User: The target is Elongation factor 1-beta, possibly a single domain of it: MGEVAVQYKIMPDPDIEVNVDDLMNLLQNLDESLGKVHNVEKKPLAFGLMFIELHAVIEDAEGLIDKFEAEMSSIEGVGEIEVLGMGRLL

The starting antibody Fv is: VH: QVQLVQSGAEVKKPGASVKVSCKASGYTFTNDLIHWVRQAPGQGLEWMGYINTKRGTAKYNEKFRGKATMTSDTSASTAYMELSSLRSDDTAVYYCARSRLSEFAMGYWGQGTTVTVSS VL: DIVMTQSPSTLSASVGDRVTITCKASQDVDDILAWYQQKPGKAPKLLISDADTLQSGVPSRFSGSGSGTEFTLTISSLQPDDFATYFCQQYYQLPLTFGQGTKLEIK

Predicted starting complex, target first:
Amino acid sequence: MGEVAVQYKIMPDPDIEVNVDDLMNLLQNLDESLGKVHNVEKKPLAFGLMFIELHAVIEDAEGLIDKFEAEMSSIEGVGEIEVLGMGRLL
Amino acid sequence: QVQLVQSGAEVKKPGASVKVSCKASGYTFTNDLIHWVRQAPGQGLEWMGYINTKRGTAKYNEKFRGKATMTSDTSASTAYMELSSLRSDDTAVYYCARSRLSEFAMGYWGQGTTVTVSS
Amino acid sequence: DIVMTQSPSTLSASVGDRVTITCKASQDVDDILAWYQQKPGKAPKLLISDADTLQSGVPSRFSGSGSGTEFTLTISSLQPDDFATYFCQQYYQLPLTFGQGTKLEIK
């Protein structure tokens, strides 16, 4: 019945030329029906690459977290997505 | 167990080429970066570039662009580096090393291949 | 290119000593720095990643610290197995670059 706060580490594909700022804009503008994106930051990763740290609030209902993650993974230039933290909101 | 086993020592004349192999075992040879690092006699380590084994694409240290060609053969779990137009100052030990998306530092190294270019 | 400068180039020490090796980067590399150990005739071995993350199987007497442009590798109580050459390496950006090495010798 509540919501879940999720912190993601989103890594771009290392060999696809992608503008990290464009990825951040796409992520900030995801359909809010799946989850609400609160913060999006870029941070150094390695090899001149940046990763994106994203905080989202998603309804605590079966399959919604998976759908939100699938939506993010479908964006061209997104490589791997790692969950850094997760907590229920009361 | 992750292992990288390199081809044996080579002695070449100036102007020749050499192809060094790096065979991986103990893991799935995909989603890795295979780096090549050289060490001239009595000298430090110098990064030459990497091959992305999933995409087959290479990135080079600009110093070695045109000298080195990095390729891979996923079906053989093997990375290759070819050095062209060899000179005496290409004499060195050449290492392959592996990094992954979860660990970007080079955690696994081959035993090294000594290439000697005698003038 | 980011230049990595190690000091000292050679260090003489006795078993049981506390030793410190310094690595300076020519520009900010955040904490995206590794330390390697190399013994004669052998490949380098990764000791520490991300400036301070000790690799599995590396003795706890090894530690790393620093961020930005200055980093240290410390061996708290030197053992016979620790006499080797040590390299720092930034992987913040391409090309990847190593320090020139620090040779740790028995006094």

Where do they meet?

Advisor: The site centres on target Phe47, a loop residue surrounded by heavy-chain Leu33, His35, Tyr50 and Phe104 and light-chain Tyr91, Leu94 and Leu96. The antibody also covers the adjoining target strand, Pro44 to Ala46, and its heavy chain reaches the target loop from Asp13 to Asp15. Numbering is sequential along each chain. All structures and binding outcomes here are computational estimates, and none has been measured.

User: How does light-chain p.Leu94Phe compare with the start, our first incumbent?

Advisor: Leu94, in CDR-L3, rests against target Phe47. The mutant comes out behind in the prediction. It cannot be placed reliably on the target, so its contacts are unknown, but a rigid ring may crowd Phe47.

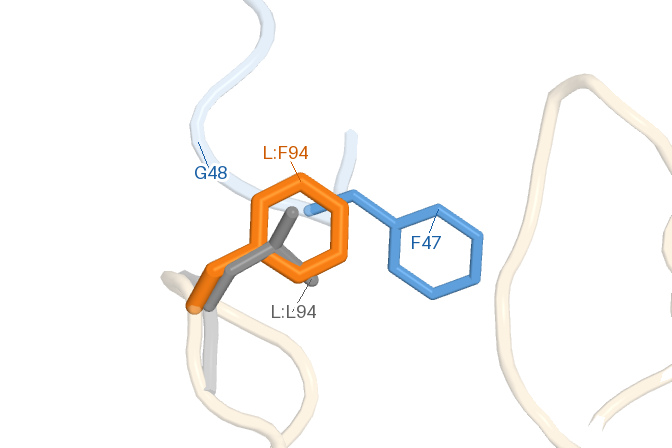
Light-chain p.Leu94Phe is laid onto the incumbent's pose, with the old side chain gray, the new one orange, and target Phe47 and Gly48 blue. Each close-up shows one of several predicted models, with close polar atoms joined by dashes; some don't hold up in repeat predictions, and the text doesn't count them.

User: What about light-chain p.Ile32Met?

Advisor: Ile32, in CDR-L1, lies along target Pro44, Leu45 and Ala46. The prediction puts methionine behind, with no dependable binding geometry. A compact, branched side chain may suit this strand better than a long, flexible one.

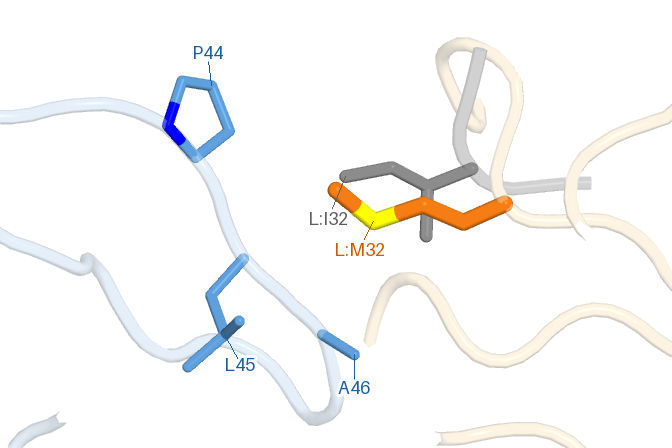
Light-chain p.Ile32Met is shown with target Pro44, Leu45 and Ala46.

User: And light-chain p.Leu96Phe?

Advisor: Leu96 is another CDR-L3 contact for target Phe47. This mutant comes out behind, and its placement is uncertain. As at position 94, the pocket wall probably accommodates leucine more easily than an aromatic ring.

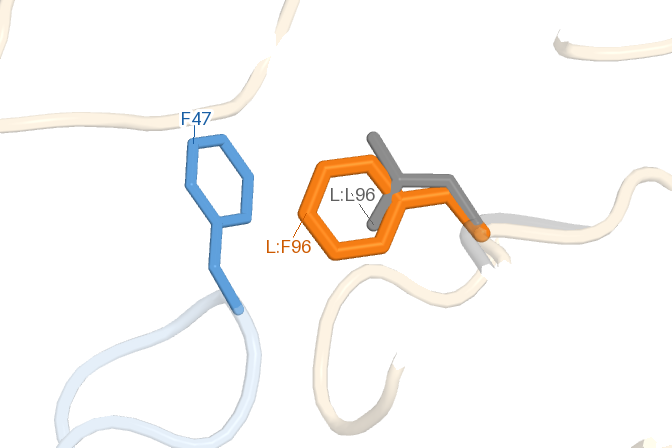
Light-chain p.Leu96Phe is overlaid on the incumbent's pose beside target Phe47.

User: What happens with heavy-chain p.Leu33Val?

Advisor: Leu33 meets target Phe47 from CDR-H1. Valine falls behind in the prediction, so the start remains the incumbent. There is no trustworthy complex to inspect, though the shorter side chain may fail to reach the ring.

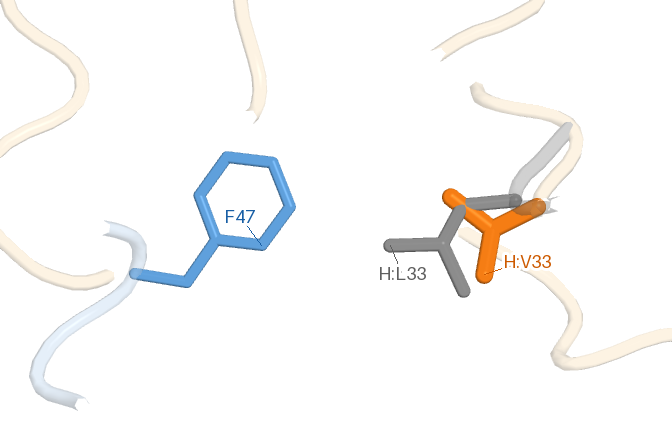
Heavy-chain p.Leu33Val is superimposed on the incumbent's pose near target Phe47.

User: How does heavy-chain p.Phe104Pro fare?

Advisor: Phe104, in CDR-H3, covers target Leu45, Ala46 and Phe47. The mutant comes out far ahead in the prediction and becomes the incumbent. Proline keeps the Ala46 and Phe47 contacts, while heavy-chain Leu101 now settles against target Leu45, Phe47 and Leu49. Light-chain Ile32 loses touch with target Ala46. Proline probably both frees space and shapes the loop so that Leu101 can reach this hydrophobic patch.

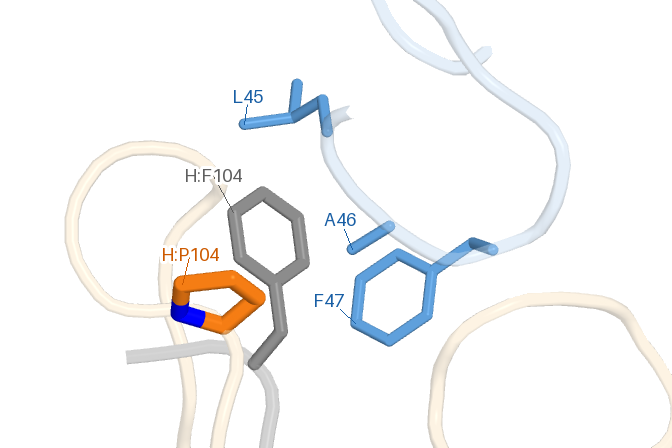
Heavy-chain p.Phe104Pro appears with target Leu45, Ala46 and Phe47.

User: What does light-chain p.Gln93Ile do?

Advisor: Gln93, in CDR-L3, only grazes target Phe47 and Gly48. The prediction is about level, and the edit is not kept. Isoleucine is just as peripheral, so its hydrophobic surface probably finds little to cover.

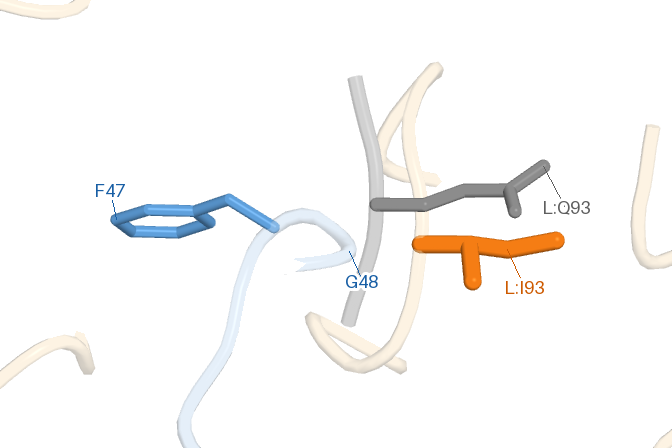
Light-chain p.Gln93Ile is drawn beside target Phe47 and Gly48.

User: And heavy-chain p.Thr57Ser?

Advisor: In the incumbent, Thr57 of CDR-H2 hydrogen-bonds to target Asp15. The two designs roughly tie, so threonine stays. Serine preserves the bond, suggesting that the hydroxyl matters more than the methyl group. Heavy-chain Arg55 gains a salt bridge to Asp15, without evident predicted benefit.

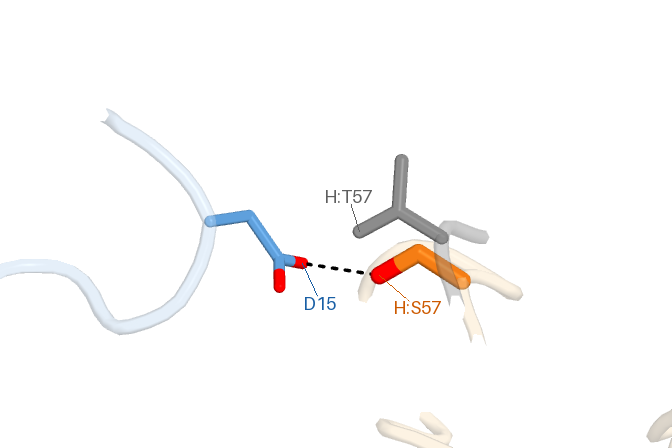
Heavy-chain p.Thr57Ser is shown with target Asp15.

User: What about heavy-chain p.Pro104Tyr?

Advisor: Pro104 sits against target Ala46 and Phe47. Tyrosine comes out far behind in the prediction. It touches both and adds target Leu45, but heavy-chain Leu101 loses Leu45, Phe47 and Leu49. This resembles the starting arrangement, suggesting that an aromatic ring here keeps Leu101 off the patch.

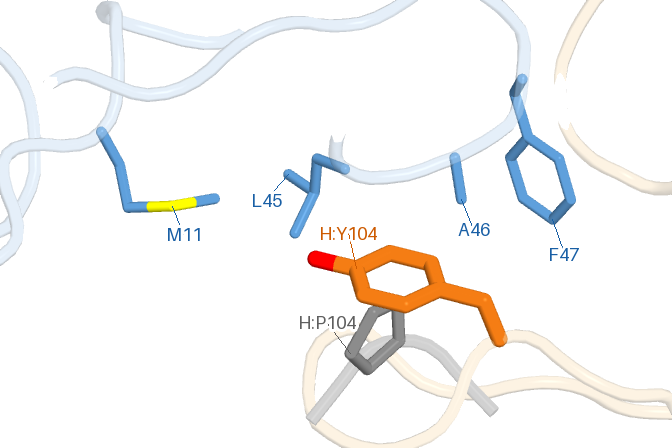
Heavy-chain p.Pro104Tyr appears among target Met11, Leu45, Ala46 and Phe47.

User: How about heavy-chain p.Pro104Val?

Advisor: This replaces the same proline beside target Ala46 and Phe47. The prediction leaves the mutant far behind, without a reliable placement. Since valine is also compact, small size seems insufficient, and proline's restraint on the backbone may matter.

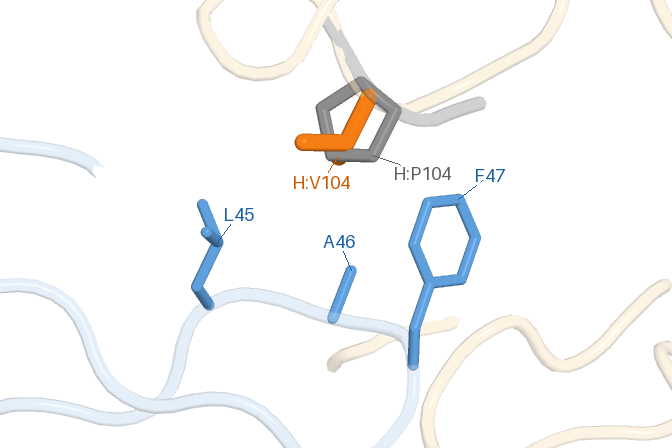
Heavy-chain p.Pro104Val is drawn with target Leu45, Ala46 and Phe47.

User: What comes of heavy-chain p.Ser99Tyr?

Advisor: Ser99, in CDR-H3, makes only glancing contact with target Phe47. Tyrosine lands far behind in the prediction. Its contacts are unresolved, but there may be too little room for a ring at this edge of the pocket.

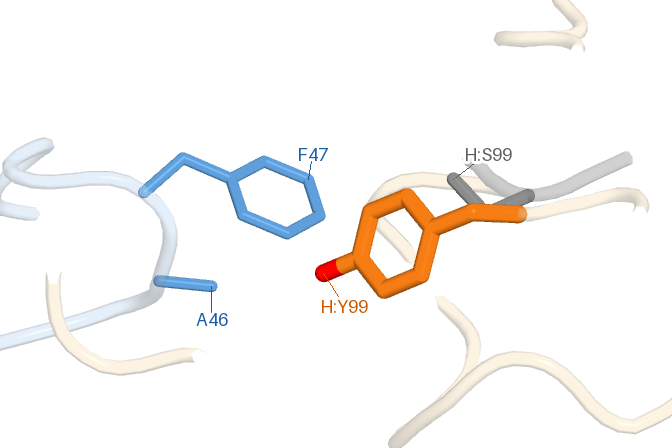
Heavy-chain p.Ser99Tyr is shown near target Ala46 and Phe47.

User: And heavy-chain p.Asn52Tyr?

Advisor: Asn52, in CDR-H2, lies against target Asp15 and hydrogen-bonds to it. This mutant comes out ahead in the prediction and takes over as incumbent. Tyrosine gives up the hydrogen bond but spans target Pro14 and Asp15, and heavy-chain Arg55 gains a salt bridge to Asp15. That bridge also appears with p.Thr57Ser, which only ties, so the aromatic ring against proline is the likelier explanation.

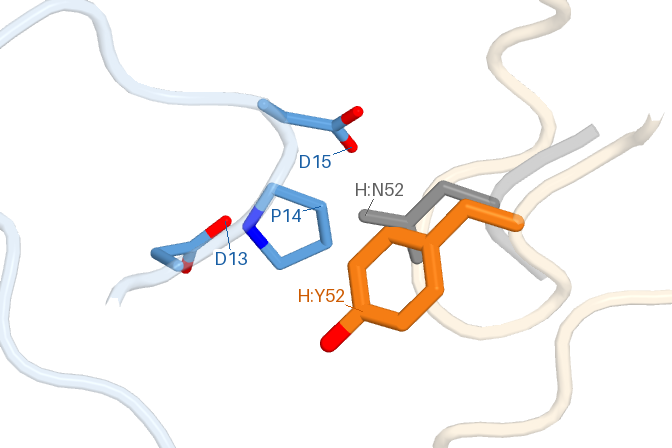
Heavy-chain p.Asn52Tyr appears beside target Asp13, Pro14 and Asp15.

User: How does heavy-chain p.Asn31Asp + p.Tyr50Leu + p.Ser99Asn do?

Advisor: Asn31, in CDR-H1, brushes target Glu80. Tyr50, in CDR-H2, presses against target Phe47, which Ser99 skims. The combination comes out far behind in the prediction, with no settled geometry. Aspartate might repel Glu80, leucine might leave a gap, or asparagine might crowd the pocket, but these effects cannot be separated.

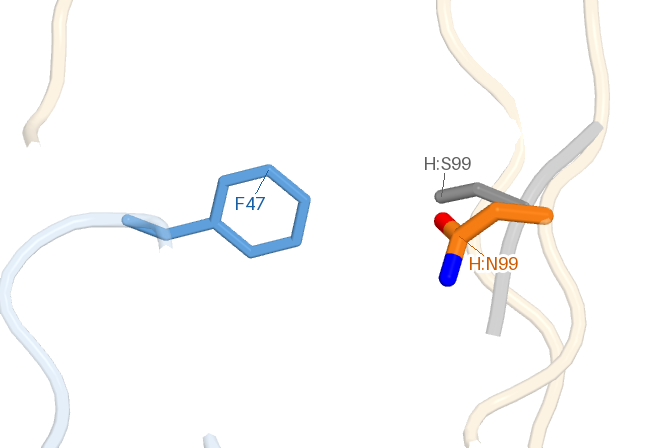
Heavy-chain p.Ser99Asn is laid onto the incumbent's pose beside target Phe47.

User: What about heavy-chain p.His35Arg + p.Tyr50Trp + p.Tyr52Ile?

Advisor: His35, in CDR-H1, and Tyr50 both border target Phe47, while Tyr52 covers target Pro14 and Asp15. The prediction puts this mutant far behind and cannot place it with confidence. Added charge and bulk around Phe47 are plausible causes, as is losing the ring at position 52, but no single edit can be blamed.

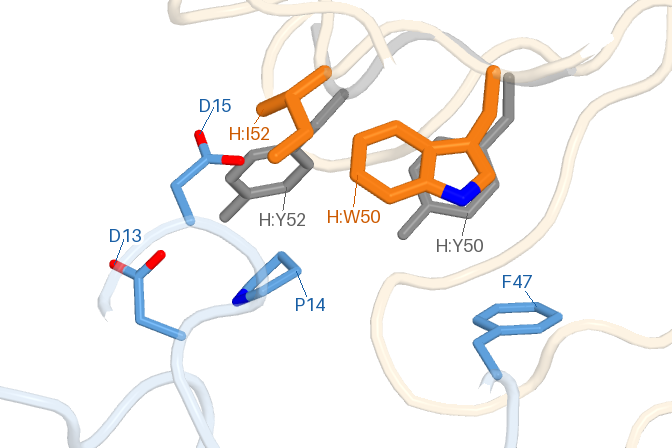
Heavy-chain p.Tyr52Ile + p.Tyr50Trp is overlaid on the incumbent's pose with target Asp13, Pro14, Asp15 and Phe47.

User: And heavy-chain p.Pro104Met?

Advisor: Pro104 still contacts target Ala46 and Phe47. Methionine comes out behind in the prediction. It touches those residues and target Leu45, while heavy-chain Leu101 trades target Leu45, Phe47 and Leu49 for Met11 and Gly79. Heavy-chain Arg55 also reaches target Ile16. These additions apparently do not make up for moving Leu101 off its patch.

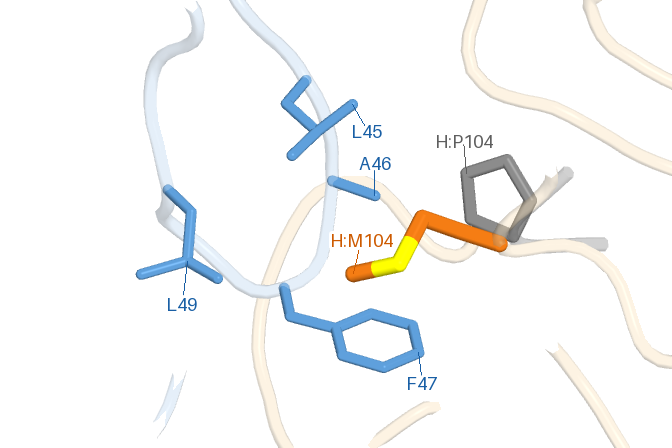
Heavy-chain p.Pro104Met is shown with target Leu45, Ala46, Phe47 and Leu49.

User: What does heavy-chain p.Ser99Lys do?

Advisor: Ser99 lies just within reach of target Phe47. In the prediction, lysine falls far behind, and the incumbent stands. The complex is too uncertain to read, but a long, charged side chain probably fits poorly beside an enclosed hydrophobic ring.

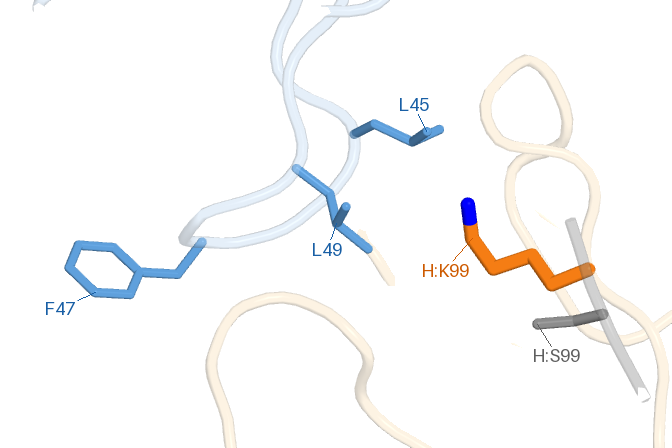
Heavy-chain p.Ser99Lys is drawn near target Leu45, Phe47 and Leu49.

User: How does heavy-chain p.Leu33Phe + p.Thr53Val + p.Thr57Ser fare?

Advisor: Leu33 touches target Phe47, Thr53 in CDR-H2 has no consistent target contact, and Thr57 rests against target Asp15 and hydrogen-bonds to it. The mutant comes out ahead in the prediction, and all three edits enter the incumbent. Phe33 contacts both Pro14 and Phe47 of the target, Val53 still has no regular partner, and Ser57 keeps the hydrogen bond. Heavy-chain Asn31 now leans against target Glu80. A ring linking the two target loops is a plausible reason, but no mutant isolates it, so the credit belongs to the set.

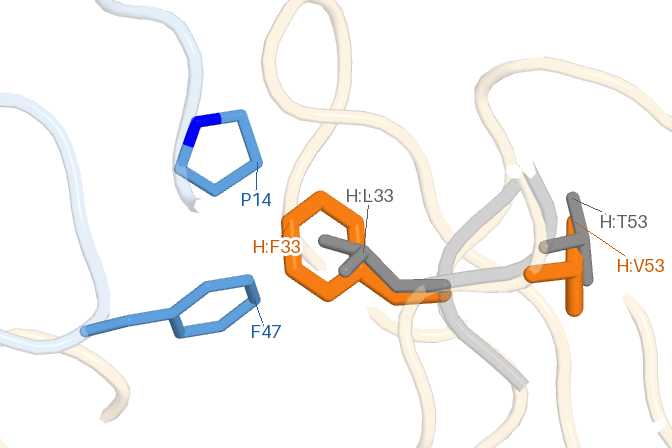
Heavy-chain p.Leu33Phe + p.Thr53Val appears with target Pro14 and Phe47.

User: What about heavy-chain p.Ser99Thr?

Advisor: Ser99 remains in faint contact with target Phe47. Threonine comes out about even in the prediction, so serine stays. The contact is equally slight afterwards, suggesting room for an extra methyl group but no reward for it.

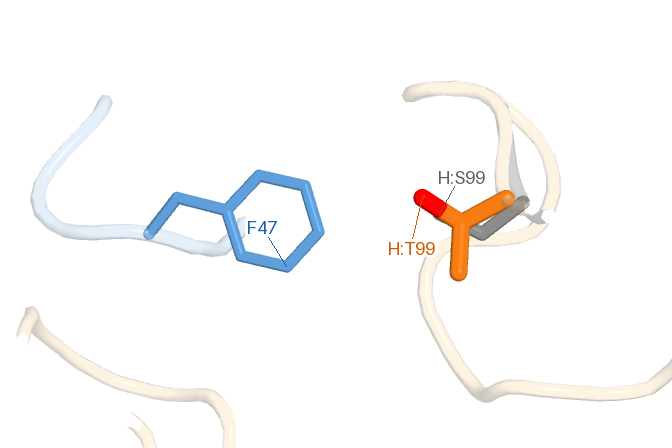
Heavy-chain p.Ser99Thr is shown beside target Phe47.

User: Which design ranks highest overall?

Advisor: The best in the series is: VH: QVQLVQSGAEVKKPGASVKVSCKASGYTFTNDFIHWVRQAPGQGLEWMGYIYVKRGSAKYNEKFRGKATMTSDTSASTAYMELSSLRSDDTAVYYCARSRLSEPAMGYWGQGTTVTVSS VL: DIVMTQSPSTLSASVGDRVTITCKASQDVDDILAWYQQKPGKAPKLLISDADTLQSGVPSRFSGSGSGTEFTLTISSLQPDDFATYFCQQYYQLPLTFGQGTKLEIK

It carries heavy-chain p.Leu33Phe + p.Asn52Tyr + p.Thr53Val + p.Thr57Ser + p.Phe104Pro, with the light chain unchanged. It comes out far ahead of the start in the prediction, and its interface is modelled with confidence.

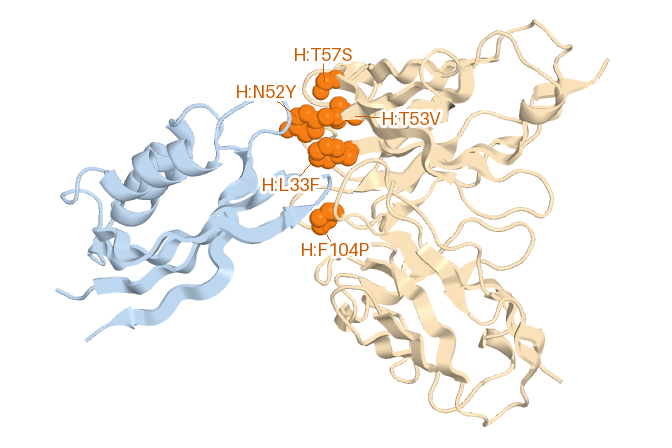
The whole final complex shows the target in pale blue and the antibody in pale orange, with side chains that differ from the start as orange spheres.

User: What does this target want from a binder?

Advisor: The predictions favor a snug, largely hydrophobic pocket for target Phe47, lined by heavy-chain Phe33, His35, Tyr50, Leu101 and Pro104 and light-chain Tyr91, Leu94 and Leu96. Light-chain Tyr91 and Tyr92 add backbone hydrogen bonds to that target loop, and light-chain Ile32 and Tyr92 cover target Pro44. The clearest preference is for proline at heavy-chain 104, probably because it lets Leu101 lie across target Leu45, Phe47 and Leu49.

At the other target loop, they favor aromatic surface against Pro14, from heavy-chain Tyr52 and possibly Phe33. The nearby acids have polar partners: heavy-chain Arg55 pairs with target Asp13 and Asp15, and either serine or threonine at heavy-chain 57 offers Asp15 a hydrogen bond.

They disfavor phenylalanine at light-chain 94 or 96, methionine at light-chain 32, valine at heavy-chain 33, and every tested alternative to proline at heavy-chain 104. Heavy-chain His35 and Tyr50 change only within combinations that fall far behind, so keeping them is prudent, though their individual needs are unknown. At heavy-chain 99, the predictions favor a small side chain such as serine or threonine over a bulky or long, charged one.